Designing a minibinder for a Flavobacterium DUF3276 protein

The target is a DUF3276 family protein from Flavobacterium.

Target sequence: MPTKDLHTEKISRGSRTYFFDVKKSVNDGLYLKMSCSQKSHDGFEHFRLIVFERDILEFVAAVRKSAGEIQKLKQQPATVRKLRPK

Starting minibinder: MLIIKTTPKGRLYIRLLMRVKDKNGRERPFNHLITKPAKDSEELQEKIVNLAAEIKTEESAYRAVREIRRLL

Modelled complex:
Amino acid sequence: MPTKDLHTEKISRGSRTYFFDVKKSVNDGLYLKMSCSQKSHDGFEHFRLIVFERDILEFVAAVRKSAGEIQKLKQQPATVRKLRPK
Amino acid sequence: MLIIKTTPKGRLYIRLLMRVKDKNGRERPFNHLITKPAKDSEELQEKIVNLAAEIKTEESAYRAVREIRRLL
């Protein structure tokens, strides 16, 4: 029996589109399906990551922390990349 | 967590990456890859998700792997 999307979000980035779909499994469990399709030489590759409801809060916390670390590193100057004089 | 990847040449990669309880009730990592030629379909994906949704213990995880292999 096909699962109906209860909610969806979309991010488009160049030739890549990411979908974030909230779905219900056959036993009424909820999950997040994150999917991406990417062009390859012979057609499209499809990638899907499924996060079940029991893991969703820990998953979100990890993503939020990682996004914060990216912002922190983005604001740092790249002063140490030239450690050896030429 | 469950990862499902398909390639244009019809190969399916399914990774089960989650924590499960062993027979002593302690959590341990479970990381298992299933790869086979198989036709991708939304029906197949949903069957795989439903099997993975039931995993709680190491024993149920290996049972789900066997059931997923049977689908392919």

All structures and outcomes here come from computer prediction, not measurement, and real binding may differ.

Mutant 1. T6I/I55V leaves predicted binding about the same. Position 6, on the binder's first strand, keeps its backbone hydrogen bond to target H46, a bond that needs no particular side chain, and isoleucine adds contact with that histidine. In a binder loop, V55 loses the backbone hydrogen bond that I55 makes to target R54. The starting sequence remains the working design.

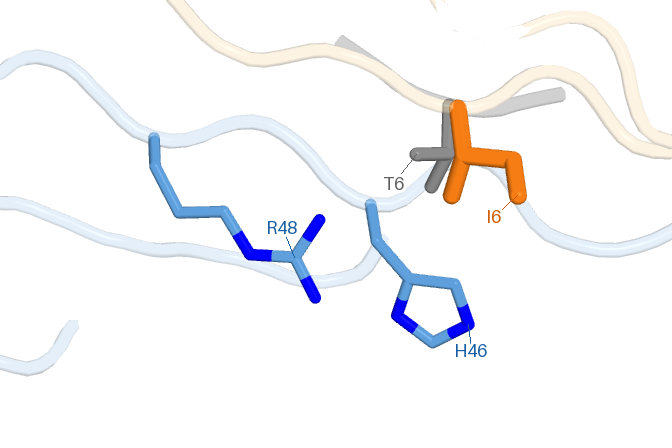
T6I beside target H46 and R48, with the old side chain in gray, the new one in orange and target residues in blue. Throughout, dashed lines are the polar contacts of just the one model drawn; a bond that most other predictions lack is treated as absent in the text.

Mutant 2. M1W/E42I/A52W is predicted to be severely damaging. The model cannot place this binder reliably, so only the old contacts offer clues. Binder M1 lies against target L49 and F59, while on the first helix E42 forms a salt bridge with target K23 and A52 touches target F52. Two bulky tryptophans may not fit, and isoleucine cannot keep the salt bridge.

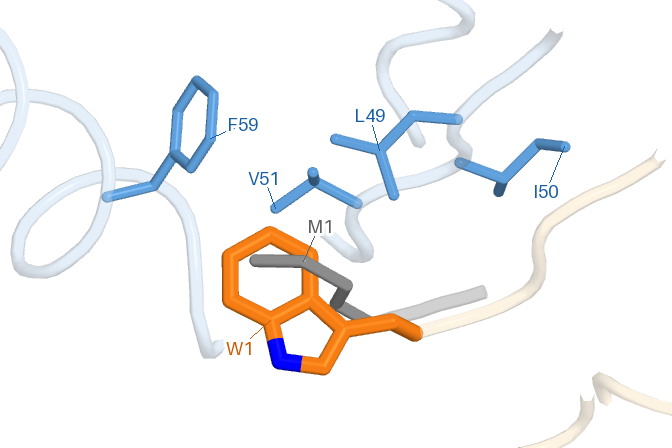
M1W with target L49, I50, V51 and F59.

Mutant 3. With M1E/E54P, predicted binding hardly moves. Glutamate at the binder's tip still touches target L49 but loses F59, and proline gives up the helix's hydrogen bond to target N27. Meanwhile binder E42 reaches target P2, and binder E46 pairs with target K23, perhaps offsetting those losses. Neither swap is kept.

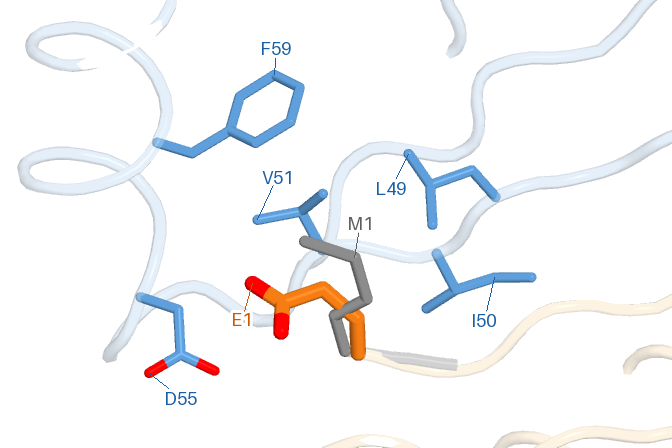
M1E with target L49, V51 and F59.

Mutant 4. E46R is predicted to be tolerated. On the binder's helix, E46 rests against target P2 and T3 and hydrogen bonds to T3, whereas arginine finds no lasting partner. Since even a charge reversal makes little difference, these contacts near the target's N-terminus seem dispensable. The working design stays as it is.

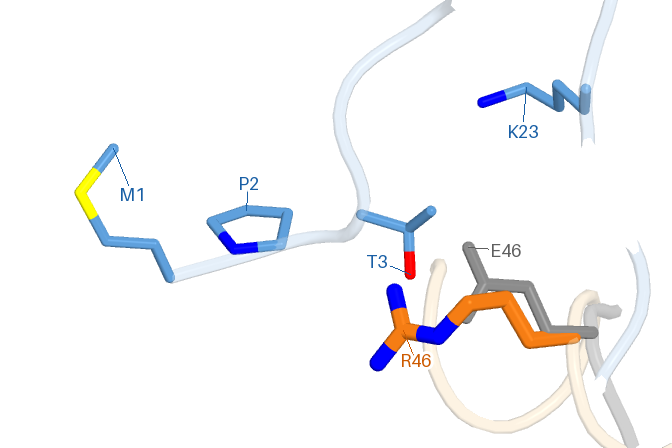
E46R near target P2, T3 and K23.

Mutant 5. Q45T/E46D brings no real change in predicted binding and is not adopted. Both helix side chains get shorter. T45 keeps a hydrogen bond to target R48 but loses the one to K33, and D46 holds only the backbone of target T3. Binder T6 picks up a hydrogen bond to R48, which may compensate.

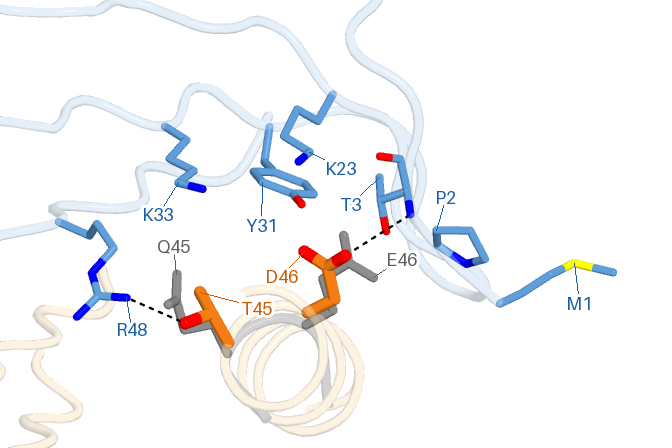
Q45T/E46D with target T3, K33 and R48.

Mutant 6. For K5L/Q45H/A53N, predicted binding is weaker. L5 gains contact with target F47 and N53 adds a hydrogen bond to target R54, but H45 loses glutamine's hydrogen bond to target R48. Binder I3 and I4 also slip off target L49 and I50, and I55 lets go of R54. A looser first strand could be the cost, though no single swap can be blamed.

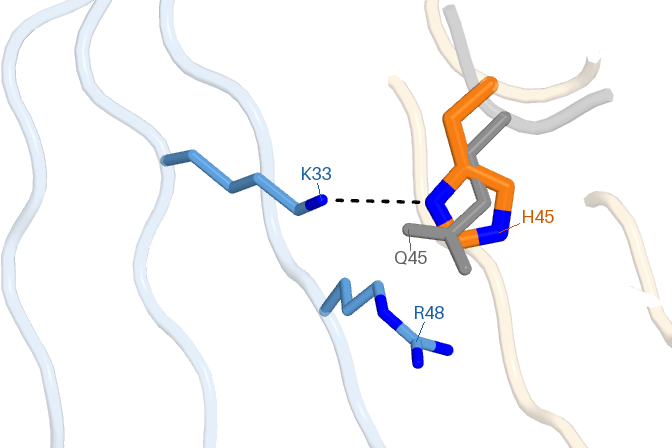
Q45H with target K33 and R48.

Mutant 7. E46T makes little difference to predicted binding. Like arginine, the short threonine has no consistent contact with the target, so the glutamate's hold on target T3 again looks optional. The starting sequence is still the working design.

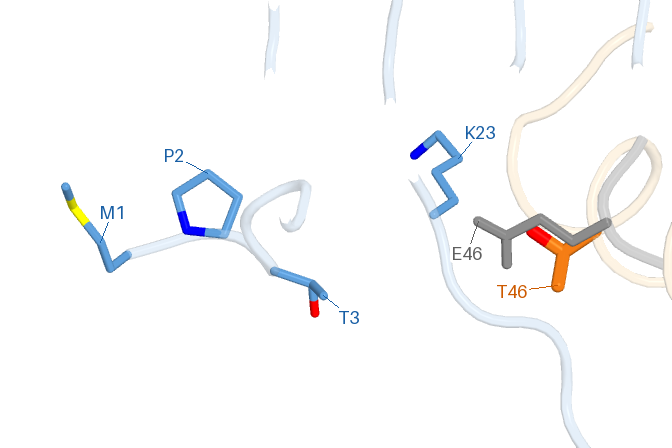
E46T near target P2, T3 and K23.

Mutant 8. M1Q/T6I/A38T is predicted to be damaging. Q1 keeps target L49 but loses F59, I6 adds contact with target H46, and loop position 38 stays clear of the interface. Similar changes at 1 and 6 appear tolerated in earlier mutants, so these contacts explain little. Binder I4 does lose its side-chain contacts with target R48 and I50, which may outweigh a new one between binder Q45 and target K33.

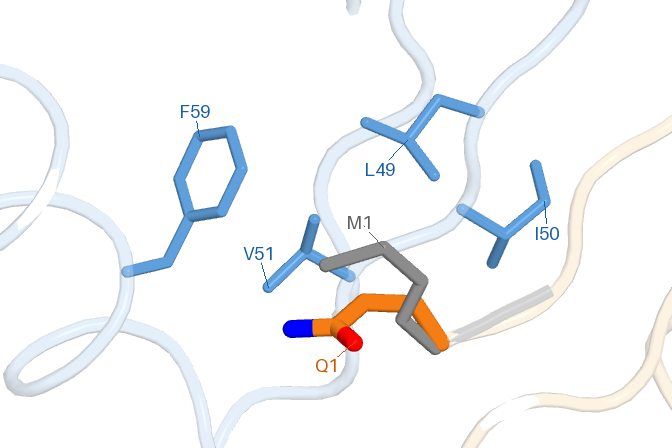
M1Q with target L49, V51 and F59.

Mutant 9. Predicted binding is far weaker with M1H/V49K/A52V, and no trustworthy complex emerges. In the working design, binder V49 nestles against target Y31, I50 and F52, with binder A52 alongside. Lysine would push a charge into this hydrophobic patch, and valine at 52 could crowd it. Histidine's effect at the strand tip cannot be separated from theirs.

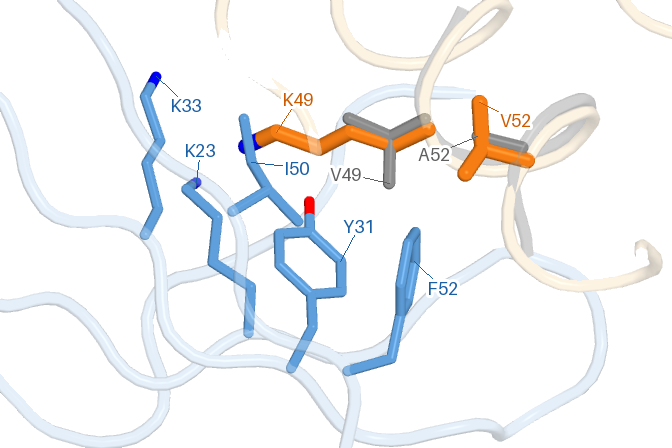
V49K/A52V laid onto the earlier design's pose, with target Y31, I50 and F52.

Mutant 10. V49G/A52E is predicted to be highly damaging, again leaving the binder's position uncertain. Glycine removes the side chain that covers the hydrophobic patch and tends to destabilize helices, while glutamate puts a charge beside target F52. All three mutants that enlarge binder A52 fare this way, suggesting limited room, although each carries other swaps.

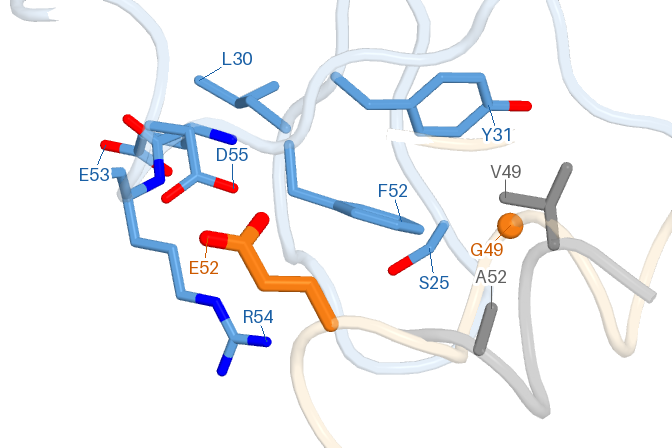
V49G/A52E laid onto the earlier design's pose, with target Y31 and F52.

Mutant 11. K5Y makes predicted binding stronger. The lysine on the binder's first strand only grazes target E45, H46 and F47. Tyrosine lies against E45 and F47 and hydrogen bonds to E45, so its ring and hydroxyl seem well matched to a surface that is part aromatic, part acidic. Binder Q45 also settles against target K33. This mutant becomes the working design.

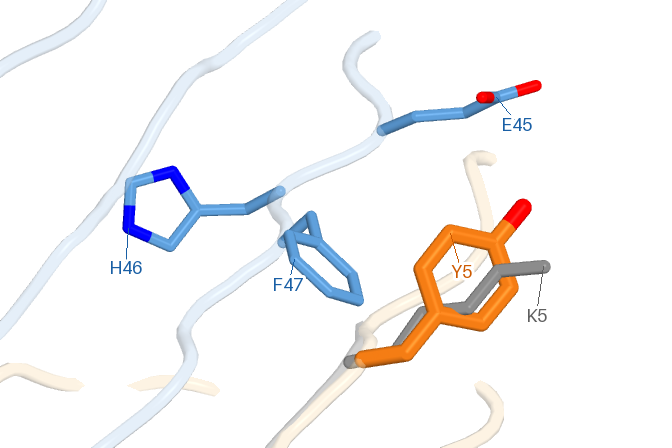
K5Y with target E45, H46 and F47.

Mutant 12. T6Y/A53D is predicted to be advantageous. Y6 preserves the backbone bond to target H46 while its ring reaches target F44. On the helix, D53 retains contact with target F52 and hydrogen bonds to target S25, which alanine's side chain cannot do. Binder M1 gains target V51 and F59, and binder M18 gains F52. Either swap could be responsible, and both join the working design.

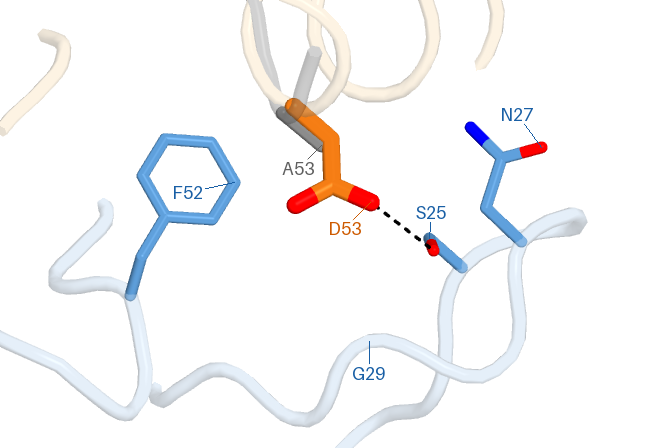
A53D with target S25, N27 and F52.

Mutant 13. Q45L/E46M weakens predicted binding. The two hydrophobic side chains still touch the target, L45 at K33 and R48 and M46 at T3, but the hydrogen bonds to K33 and T3 disappear. Binder M18 also leaves target F52. Earlier mutants shed these bonds at little cost, so the trouble may be greasy groups sitting among charged residues.

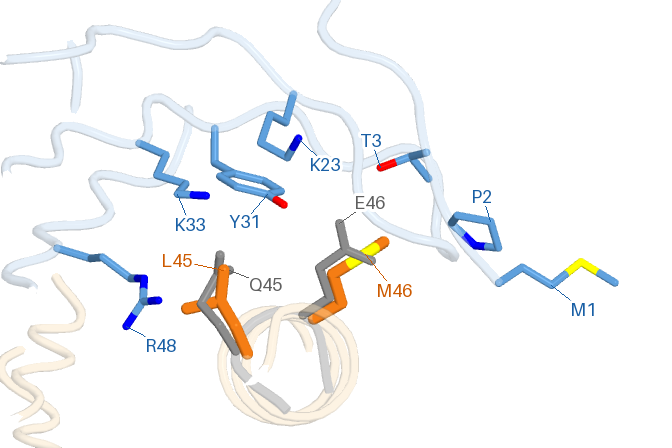
Q45L/E46M with target T3, K33 and R48.

Mutant 14. With Y6N/D40S/N50W, predicted binding is much weaker. N6 trades the ring contact with target F44 for a hydrogen bond to target R48, while S40 abandons the binder loop's salt bridge to that arginine. W50 touches target V26 and N27 but loses the hydrogen bond to the V26 backbone. Binder Q45 gains a bond to R48, but binder M1 and M18 lose hydrophobic contacts. The damage may be cumulative.

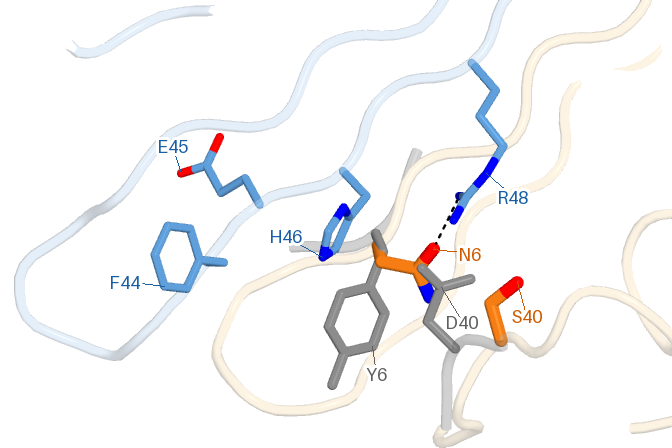
Y6N/D40S with target F44, H46 and R48.

Mutant 15. I3L/D53G lowers predicted binding strength. On the binder's strand, leucine keeps target F47 but misses L49. On the helix, glycine loses target S25 and scarcely reaches F52, from which binder M18 also withdraws. Both parts of the interface thin out, and a new contact between binder E54 and target N27 apparently cannot make up for it.

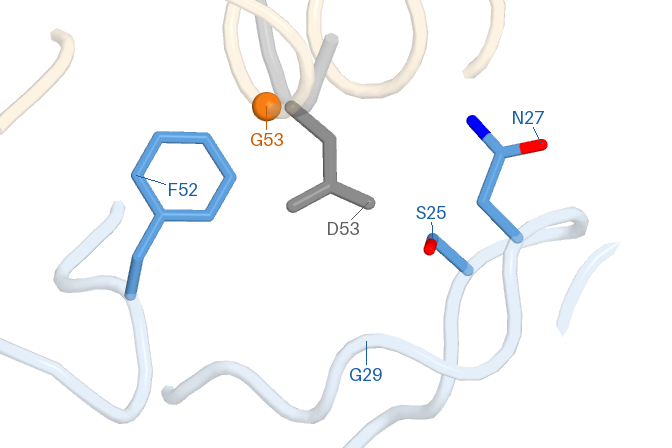
D53G with target S25, N27 and F52.

Mutant 16. I3K/N50D/I55L is predicted to be damaging. D50 keeps asparagine's contacts with target V26, and L55, like isoleucine, only brushes target R54. That leaves K3 as the likeliest cause, since it gives up the hydrophobic contacts with target F47 and L49. Binder M1, I4 and M18 each lose a contact too, while binder K9 and E46 gain salt bridges to target D42 and K23.

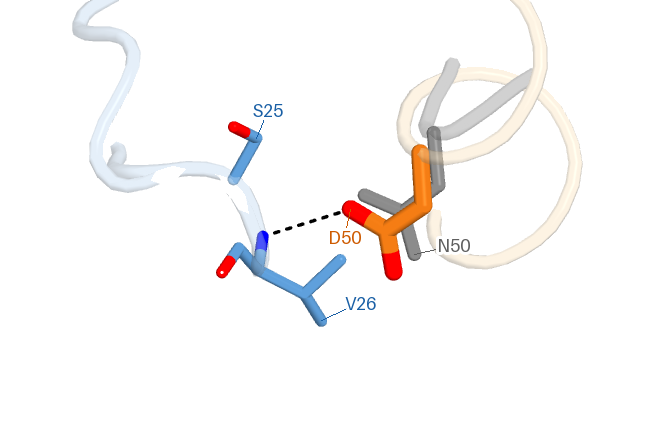
N50D with target S25 and V26.

Mutant 17. Predicted binding is stronger with P37I/K56R/E58Y. The swapped residues' contacts do not explain why. I37 on the binder's third strand and Y58 on its second helix have no stable target contact, and loop residue R56 sits near the like-charged target R54. Binder R19 gains a salt bridge to target E58, although binder I4 loses target I50. The benefit may be indirect, and all three swaps enter the working design.

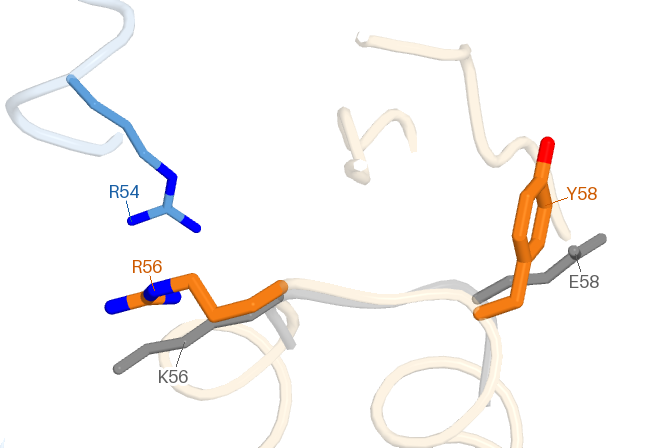
K56R/E58Y near target R54.

Mutant 18. Q45S/E46V is predicted to be tolerated. Serine loses target K33 and only skims R48, while valine touches target T3 without the glutamate's hydrogen bonds or its salt bridge to K23. Binder E42 pairs with K23 instead, and binder I4 adds a backbone hydrogen bond to R48, possibly covering the losses. The working design is unchanged.

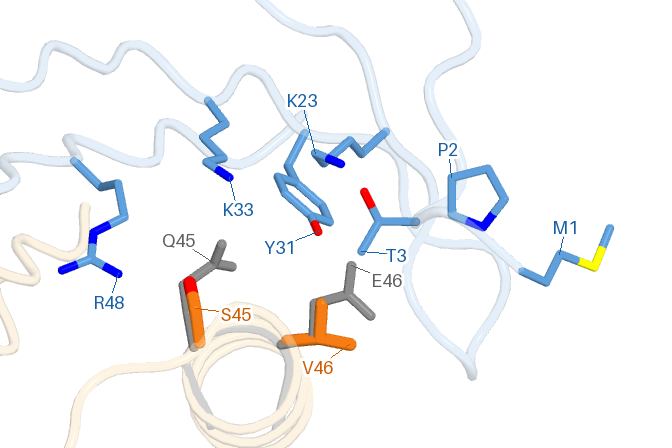
Q45S/E46V with target T3, K23, K33 and R48.

The best design overall is mutant 17, which carries K5Y/T6Y/A53D/P37I/K56R/E58Y. Its predicted binding is much stronger than the starting design's, and its interface is modelled with confidence.

Final minibinder: MLIIYYTPKGRLYIRLLMRVKDKNGRERPFNHLITKIAKDSEELQEKIVNLADEIRTYESAYRAVREIRRLL

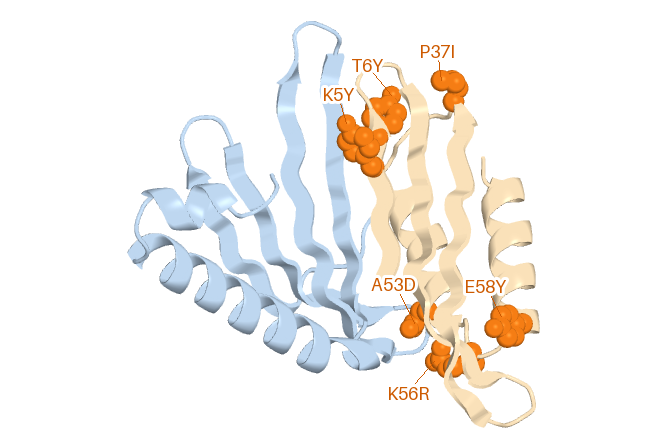
The final complex, with the target in pale blue, the binder in pale orange and side chains that differ from the start as orange spheres.

The predictions favor a binder strand whose positions 2, 4 and 6 pair through the backbone with target I50, R48 and H46. Along it, they favor isoleucine at 3 against target F47 and tyrosine at 5 against target E45 and F47, the only gain traced to a single swap. Tyrosine at 6 also fits, and position 1 is less demanding.

On the binder's helix, the predictions favor hydrophobic V49 and small A52 at the patch formed by target Y31, I50 and F52. Polar side chains suit its rim, with N50 bonding to the backbone of target V26, D53 to target S25 and R54, and loop residue D40 to target R48. Positions 45 and 46 accept several smaller replacements, though the leucine and methionine pair does poorly. The swaps to avoid, all judged from combined mutants, are lysine or glycine at 49, anything larger than alanine at 52, glycine at 53, and replacements for I3 that loosen its hydrophobic contacts.